The surface that this nanobody covers on ParE, a plasmid stabilization system protein from the Chryseobacterium group, is largely helical, with a strand and the start of the chain alongside. Aromatic rings and leucines lie there among charged and polar side chains.

Target sequence: MKKVEWTLRAKKEFDNTFNYWINHNKSDIYSQKLLDETLRKVNLIAENPLVGEVVFRNSRRVLVLENFSVVYRPTKNIIKINAFFDNRRDPKAL

Starting nanobody: EVQLVESGGGVVQPGGSLRLSCVASRIISDLDSMAWYRQTPGNQRDWLATIIFEDFIIYADSVKGRFTVSRDNAKNTVYLQMNSLRPEDTALYYCRDNRRNYWGQGTLVTVSS

Predicted structure:
Amino acid sequence: MKKVEWTLRAKKEFDNTFNYWINHNKSDIYSQKLLDETLRKVNLIAENPLVGEVVFRNSRRVLVLENFSVVYRPTKNIIKINAFFDNRRDPKAL
Amino acid sequence: EVQLVESGGGVVQPGGSLRLSCVASRIISDLDSMAWYRQTPGNQRDWLATIIFEDFIIYADSVKGRFTVSRDNAKNTVYLQMNSLRPEDTALYYCRDNRRNYWGQGTLVTVSS
């Protein structure tokens, strides 16, 4: 099981999304669900680094709650979470 | 089976500071997430902050800049440092093990002039 590291970009993207939905819904229920599902997927990645679909070179993606992407790069020693975004709002390239 | 015990609450004047502690009965790993909430009578619990791993911390906009979360894995403890306290911060403060949905019993913070 590899150690997981979040880049500053990915942390900021998740933070922004988490707080966006709290402010939009006036409740943390959906954002907590998003966090729970994201961490479940991150644990799956840590156990099975190649589980995500390849999206560019060494970068892989898993979906969270159908519409969010976690983009990561397995390395020799760690899993780097490089991006988190809503596919419908910002279908960014890696 | 996870027990959480909050402490450090008390009575403080506006502008003051308090540090709350949440001691867990199991080792807090980098894969666990812990959160701080607060509750006033007649209201739902308000989320304040979540710590993921050692250093990924997310704050509610209402406390960003005044509250800081940290952890000490050797003591199985998560801290909430509260600065520039206001009467509106008066509440029962809870920690939560998010993955297992366990809550502590709470520690009361009273900010009064």
């Amino acid at each position: 099981m590899k150690k997981v590291e979040w880049t500053l970009r990915a942390k900021k993207e998740f933070d922004n999304t988490f707080n966006y939905w709290i402010n939009h819904n006036k409740s943390d229920i959906y954002s907590q669900k998003l966090l729970d599902e994201t961490l479940r997927k991150v644990n799956l990645i840590a156990e099975n680094p190649l589980v995500g679909e390849v999206v560019f070179r060494n970068s892989r993606r898993v979906l969270v709650l159908e519409n969010f992407s976690v983009v990561y790069r397995p390395t020799k020693n760690i899993i780097k979470i490089n991006a988190f975004f809503d596919n419908r709002r910002d279908p960014k390239a890696l | 089976e996870v027990q959480l015990v909050e402490s450090g609450g008390g009575v403080v004047q506006p502008g003051g500071s308090l540090r709350l502690s949440c001691v867990a009965s199991r080792i807090i790993s980098d894969l666990d997430s812990m959160a701080w909430y607060r509750q006033t009578p007649g209201n739902q619990r308000d989320w304040l902050a979540t710590i993921i791993f050692e250093d990924f911390i997310i704050y509610a906009d209402s406390v960003k800049g005044r509250f800081t979360v940290s952890r000490d894995n050797a003591k199985n403890t998560v801290y909430l440092q509260m600065n520039s306290l206001r009467p509106e911060d008066t509440a029962l403060y809870y920690c939560r093990d998010n993955r297992r949905n366990y809550w502590g019993q709470g520690t009361l913070v009273t900010v009064s002039s």

Every structure described here, and every gain, loss or tie, is a computational estimate rather than a measurement. Residues are numbered sequentially along each chain, without an antibody numbering scheme, and all substitutions are in the binder.

The first design combines p.Leu31Asn, p.Ile58Leu, p.Asn98Val and p.Arg99Val. In the starting nanobody, Leu31 of CDR1 rests on target Met1, and Ile58 of CDR2 on target Phe14, Asp15 and Phe18. In CDR3, Asn98 only grazes target Gln32, Leu35 and Asp36, and Arg99 target Asn43. With these substitutions, predicted binding is up, and the design becomes the running best.

In a shifted pose, Asn31 hydrogen-bonds to the target backbone at Lys2 and Val4, Leu58 meets target Phe14, Phe18 and Leu35, and the valines cover target Asp36, Leu39 and Asn43. Binder Arg96 also gains a salt bridge to target Asp36. Pairing an amide with exposed backbone and covering helical leucines with nonpolar groups may both help, but their shares cannot be separated.

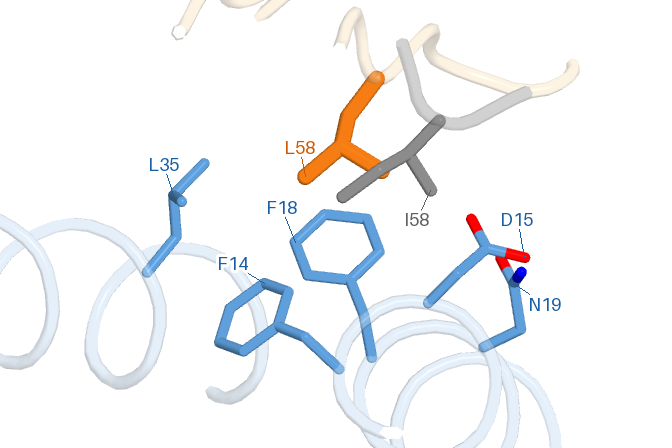
The p.Ile58Leu site, with the old side chain in gray, the new one in orange, and target Phe14, Asp15, Phe18, Asn19 and Leu35 in blue. Only one of the repeated predictions is pictured each time, with dashes for its possible hydrogen bonds; only those that persist from model to model count as bonds in the text.

The next design carries p.Ser33Gly, p.Phe53Trp, p.Val98Thr and p.Val99Glu. Ser33 in CDR1 brushes target Leu39, which both valines cover, and Phe53 in CDR2 lies against target Trp6. In the model, the variant looks like a far worse binder than the running best. Trp53 reaches target Trp6 and Leu39, but the other three new residues hold no steady contact, the pose moves, and binder Asn31 loses its backbone hydrogen bonds. Threonine and glutamate may cover the leucine less well than the valines.

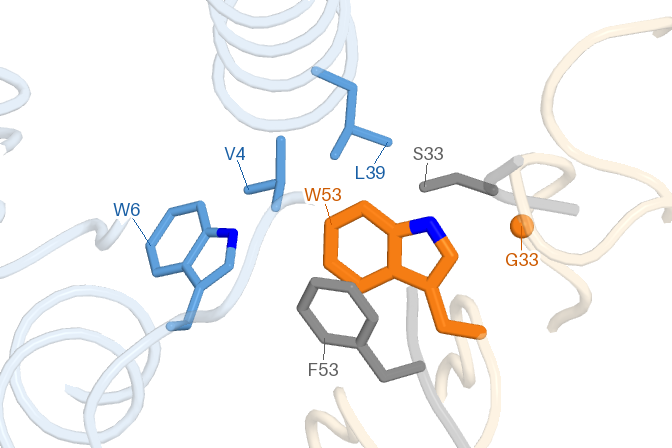
Substitutions p.Phe53Trp and p.Ser33Gly beside target Val4, Trp6 and Leu39.

Another design joins p.Asn31Leu, p.Phe53Trp, p.Asp55Pro and p.Asn101Asp. Asn31 bonds to the target backbone, Phe53 touches target Trp6, Asp55 in CDR2 forms a salt bridge with target Lys11, and Asn101 in CDR3 has no steady partner. Binding is predicted to be greatly impaired. Leu31 makes no lasting contact, and Pro55 scarcely reaches the lysine. Trp53 again adds target Leu39, which apparently does not offset the lost polar interactions.

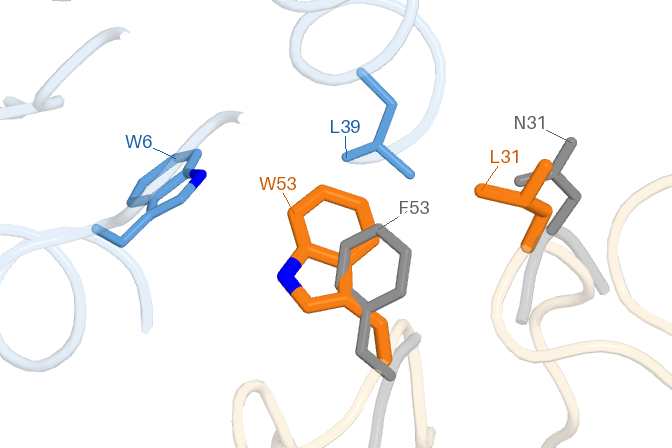
Substitutions p.Asn31Leu and p.Phe53Trp near target Trp6 and Leu39, with the earlier binder laid onto the new pose.

The pair p.Val98Asn and p.Val99Ile alters only CDR3, where Val98 sits against target Asp36 and Leu39, and Val99 against target Leu39 and Asn43. Of the running best and this variant, the better predicted binder is the running best. Asn98 has no steady contact, Ile99 keeps only the leucine, and binder Asn31 loses its hydrogen bond to target Val4. Thinner coverage of the helix is a likely cost.

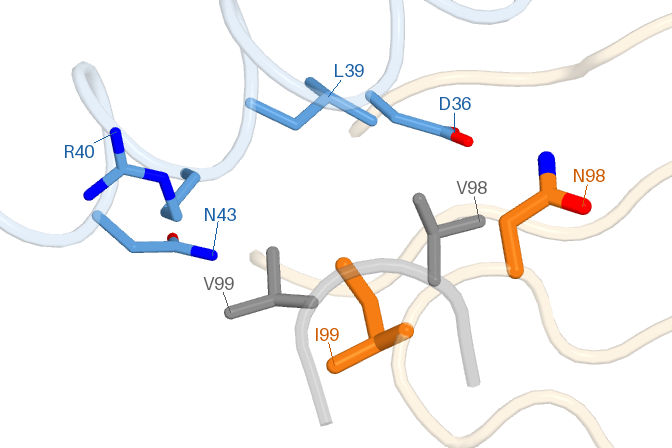
Substitutions p.Val99Ile and p.Val98Asn with target Asp36, Leu39, Arg40 and Asn43.

In CDR2, p.Phe53Leu and p.Leu58Gly replace the ring beside target Trp6 and the leucine lying on target Phe14, Phe18 and Leu35. The computed call is far worse. No reliable pose emerges, so new contacts cannot be read. Glycine would be expected to leave the hydrophobic patch uncovered and to loosen the binder's backbone.

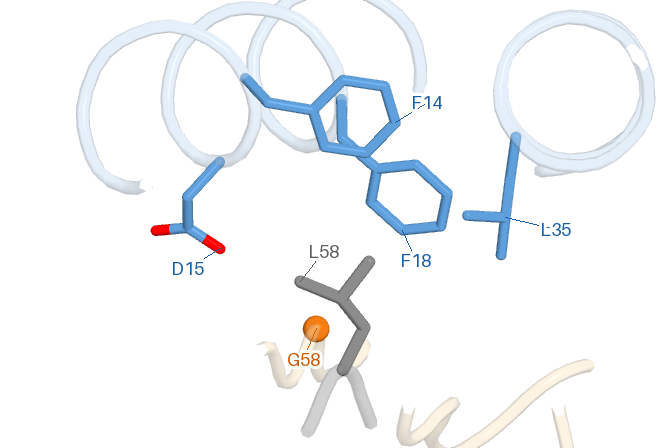
The p.Leu58Gly site with target Phe14, Asp15, Phe18 and Leu35.

The following design makes p.Asp30Pro, p.Ser33Lys, p.Asp55Asn and p.Phe56Thr. Asp30 and Ser33 lightly touch target Lys3 and Leu39, respectively. Asp55 pairs with target Lys11, and Phe56 nestles among target Trp6, Lys11 and Phe14. Predicted binding is sharply down against the running best. The binder's placement is too uncertain to explain this, though losing a ring between two target aromatics is a plausible contributor.

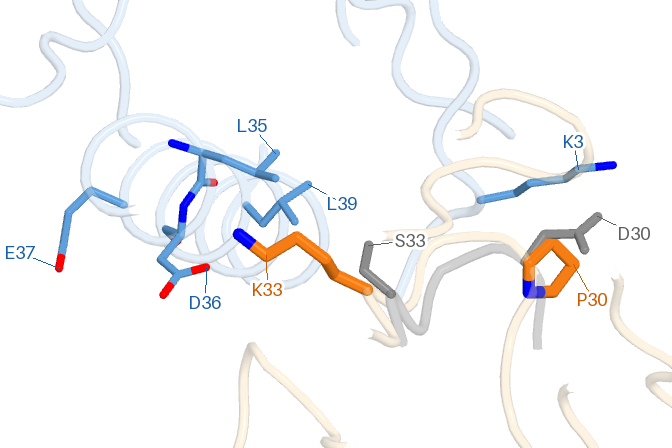
Substitutions p.Ser33Lys and p.Asp30Pro, laid onto the earlier pose, near target Lys3, Leu35, Asp36, Glu37 and Leu39.

Next come p.Asp30Leu, p.Asn31His, p.Ile52Pro and p.Leu58Thr. Asp30 and Asn31 lie along the target's first few residues, Ile52 contacts target Leu39, and Leu58 covers the target's phenylalanine pair. This variant looks, by prediction, like a much poorer binder than the running best. It has no dependable pose, but on chemical grounds proline could distort CDR2, and threonine offers less nonpolar surface than leucine.

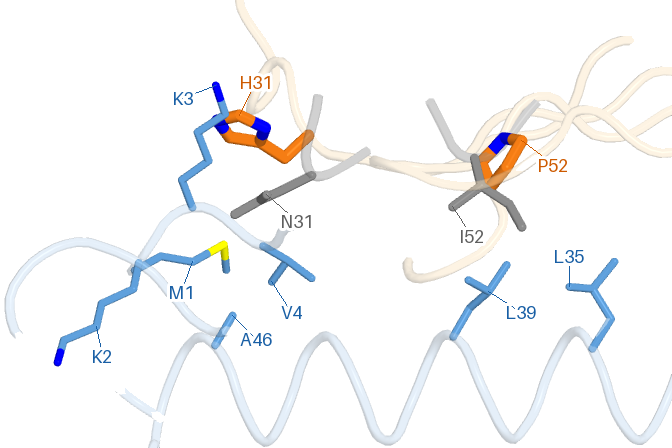
Substitutions p.Asn31His and p.Ile52Pro, laid onto the earlier pose, with target Met1 through Val4, Leu35, Leu39 and Ala46.

A further design has p.Asp30Glu, p.Asn31Ile, p.Thr50Tyr and p.Leu58Tyr. Asp30 skims target Lys3, Asn31 holds the neighboring target backbone, and Thr50 and Leu58 share target Leu35. Modelled binding is severely impaired. Tyr50 hydrogen-bonds to target Asp36 and Tyr58 to target Asp15, but the pose shifts, Glu30 and Ile31 find no steady partners, and binder Phe56 leaves target Trp6. The bulky tyrosines may gain their hydrogen bonds at the expense of the wider fit.

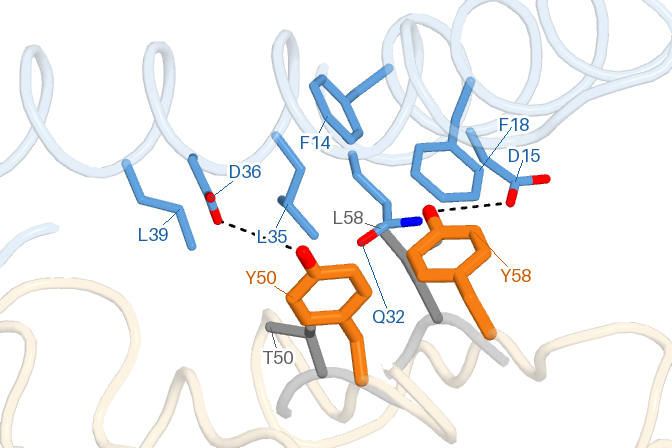
Substitutions p.Leu58Tyr and p.Thr50Tyr among target Phe14, Asp15, Phe18, Gln32, Leu35 and Asp36.

The substitutions p.Ile28Leu in CDR1 and p.Arg100Tyr in CDR3 change residues with no steady hold on the target. Between this variant and the running best, neither is predicted to bind clearly better, and the pair is not kept. Tyr100 only brushes target Met1, Asn43 and Glu47, while Leu28 stays out of contact, so both positions seem peripheral.

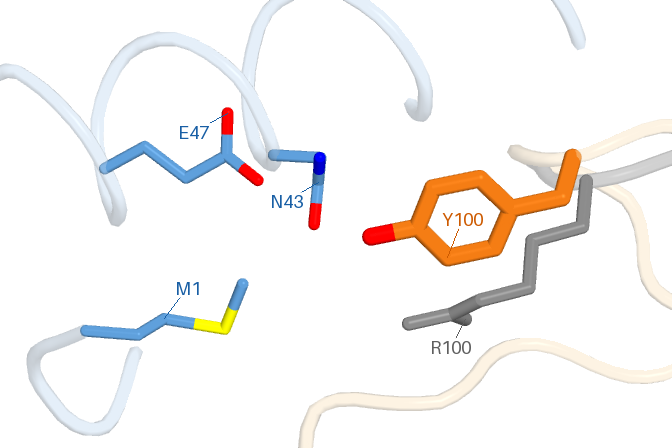
The p.Arg100Tyr site with target Met1, Asn43 and Glu47.

Two earlier substitutions, p.Phe53Leu and p.Val99Ile, now appear together, the first at the contact with target Trp6 and the second at that with target Leu39 and Asn43. The predicted call is no real difference, and the running best stands. Both new side chains keep their predecessors' partners. This tolerance suggests that p.Leu58Gly and p.Val98Asn are the damaging members of the earlier pairs.

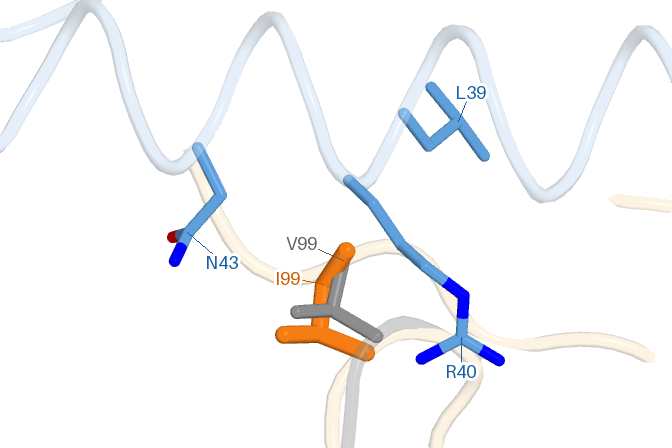
The p.Val99Ile site with target Leu39, Arg40 and Asn43.

The next design pairs p.Glu54Asp, at a CDR2 position without a steady contact, with p.Val98Gln, which faces target Asp36 and Leu39. Predicted binding is about flat against the running best, and neither is carried forward. Gln98 hydrogen-bonds to target Gln32 and Asp36 while still lying on the leucine, though binder Val99 loses target Asn43. Glutamine's extra length may let it keep a contact that asparagine and threonine miss.

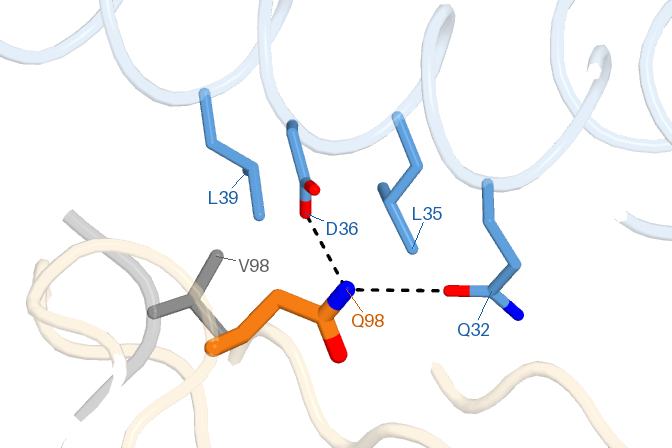
The p.Val98Gln site with target Gln32, Leu35, Asp36 and Leu39.

Another pair, p.Phe53Thr and p.Asn101Asp, replaces the ring against target Trp6 and an asparagine with no steady partner. In the model, the variant looks like a better binder than the running best and takes its place.

Thr53 only grazes target Val4 and Trp6, but binder Ile52 now reaches target Trp6 and Leu35. Binder Asp55 trades its salt bridge with target Lys11 for a backbone hydrogen bond, and Asp101 remains out of contact. A smaller residue at 53 may let its neighbor settle in, although an effect of the added charge at 101 cannot be excluded.

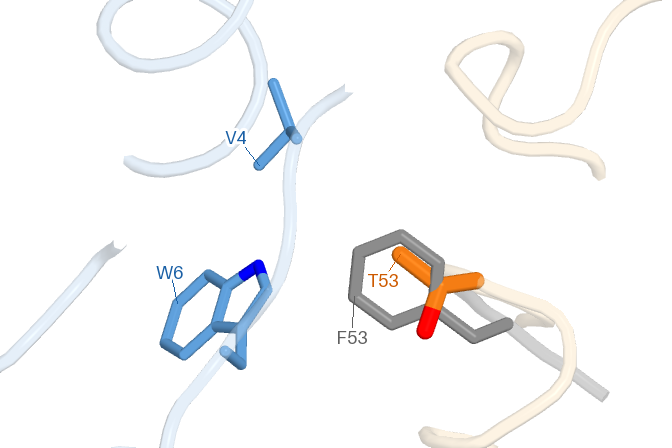
The p.Phe53Thr site with target Val4 and Trp6.

On this new background come p.Ile52Met, p.Thr53Ile, p.Arg96Ile and p.Val99Ala. Ile52 spans target Trp6, Leu35 and Leu39, and Thr53 skirts the target strand. Arg96 pairs with target Asp36 while lying near the like charge of target Arg40, and Val99 touches target Leu39, Arg40 and Asn43. Computed binding is heavily impaired. Met52 misses the tryptophan, Ile53 just brushes target Val4, Ile96 has no steady partner, and Ala99 keeps only target Asn43. The lost salt bridge and packing probably outweigh any relief of repulsion.

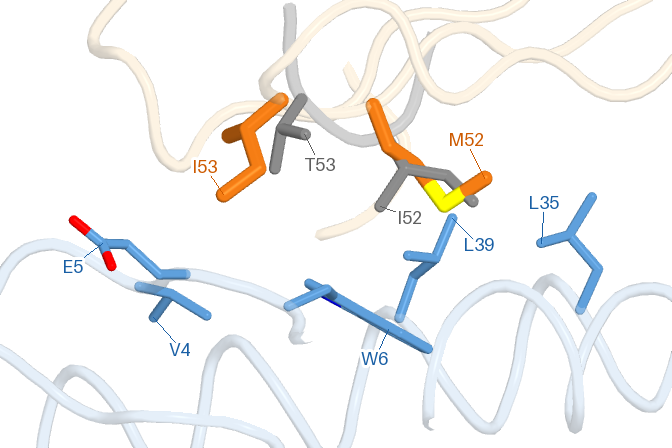
Substitutions p.Ile52Met and p.Thr53Ile with target Val4, Glu5, Trp6, Leu35 and Leu39.

The design with p.Asp55Pro, p.Phe56Leu, p.Leu58Phe and p.Val99Ile changes the hydrogen bond partner of target Lys11, two residues covering the target's aromatic rings, and a valine over target Leu39. Of the two designs, the better predicted binder is the running best, by a wide margin. Pro55 loses the hydrogen bond and Leu56 lacks target Phe14. Phe58 adds target Asp15, but binder Ile52 leaves target Trp6, and binder Val98 loses its packing. Ring and leucine appear not to be interchangeable at 56 and 58, though proline may share the blame.

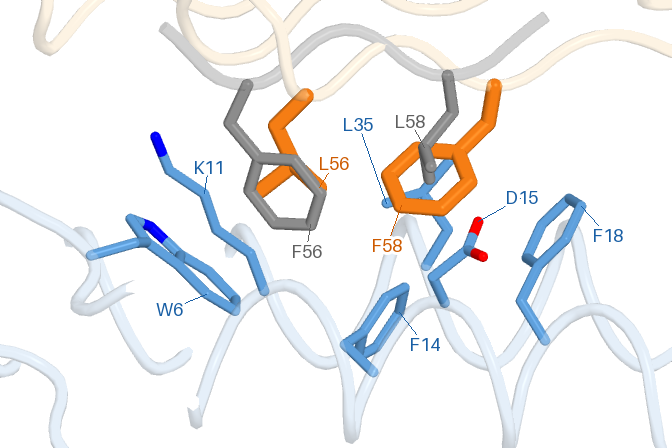
Substitutions p.Leu58Phe and p.Phe56Leu among target Trp6, Lys11, Phe14, Asp15, Phe18 and Leu35.

The pair p.Asp30Glu and p.Val98Ile lengthens two side chains. In the running best, Asp30 forms a salt bridge with target Lys3, and Val98 rests on target Asp36 and Leu39. The computed call is essentially no difference, so the pair is not kept. Glu30 preserves the bridge, and Ile98 keeps both partners and adds a backbone hydrogen bond with target Arg40, while binder Val99 loses target Leu39. Both sites seem to have room for another carbon.

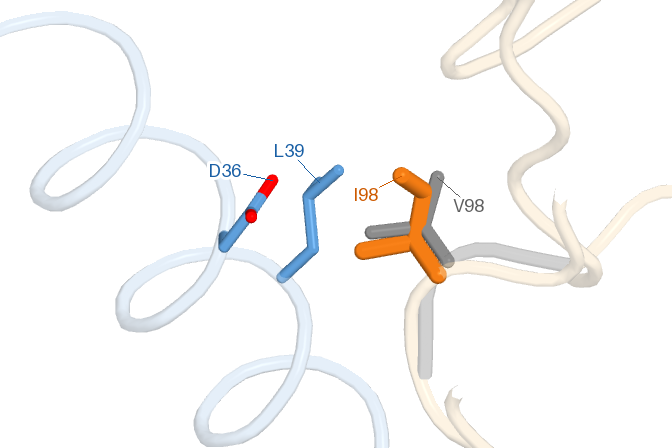
The p.Val98Ile site with target Asp36 and Leu39.

Another design combines p.Asp30Asn, p.Asn31Gln, p.Thr53Asp and p.Phe56Val. Asp30 and Asn31 hold the target from Lys2 to Val4, Thr53 lies lightly by target Val4 and Trp6, and Phe56 meets target Trp6, Lys11 and Phe14. Predicted binding is far down against the running best. Without a trustworthy pose the cause stays open, but the loss of a charge, an altered amide reach and the removal of a ring could each matter.

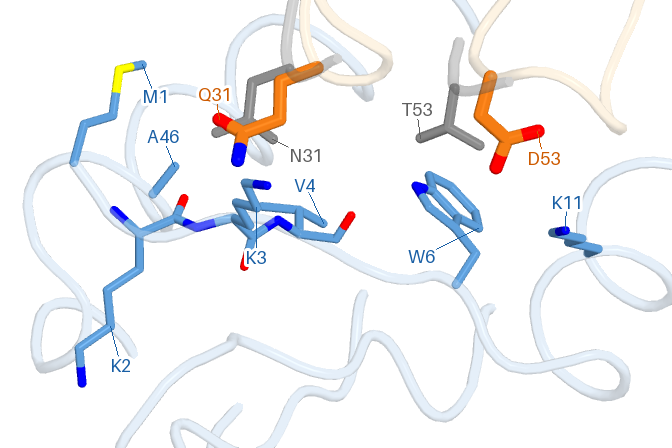
Substitutions p.Asn31Gln and p.Thr53Asp with target Met1 through Val4, Trp6, Lys11 and Ala46.

The best design overall carries p.Leu31Asn, p.Phe53Thr, p.Ile58Leu, p.Asn98Val, p.Arg99Val and p.Asn101Asp. It is predicted to bind far better than the starting nanobody, and its interface is modelled with confidence.

Final sequence: EVQLVESGGGVVQPGGSLRLSCVASRIISDNDSMAWYRQTPGNQRDWLATIITEDFILYADSVKGRFTVSRDNAKNTVYLQMNSLRPEDTALYYCRDVVRDYWGQGTLVTVSS

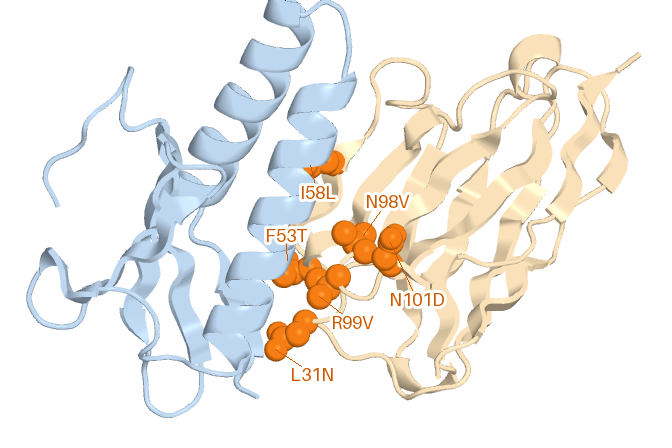
The whole final complex, with the target in pale blue, the binder in pale orange, and the side chains that differ from the start as orange spheres.

The predictions favor a binder that lays a fitted nonpolar surface over target Trp6, Phe14, Phe18, Leu35 and Leu39. Binder Ile52, Phe56 and Leu58 supply its center, supported by Thr50 and framework Trp47. In CDR3, valine or isoleucine suits positions 98 and 99, and glutamine is tolerated at 98. Binder position 53 needs no ring, and threonine is favored there, at least alongside Asp101. Polar partners surround this core: an acid at 30 for target Lys3, asparagine at 31 for the target backbone, Asp55 for target Lys11, and Arg96 for target Asp36.

The predictions disfavor designs that replace binder Asn31, Ile52, Asp55, Phe56 or Arg96, or that put glycine, threonine or an aromatic ring at 58, tryptophan at 53, a short polar residue at 98, or glutamate or alanine at 99. Because those substitutions all come in combinations, each warning is an inference. Across the series, extra hydrogen bonds bring no predicted gain when they come at the cost of the established fit.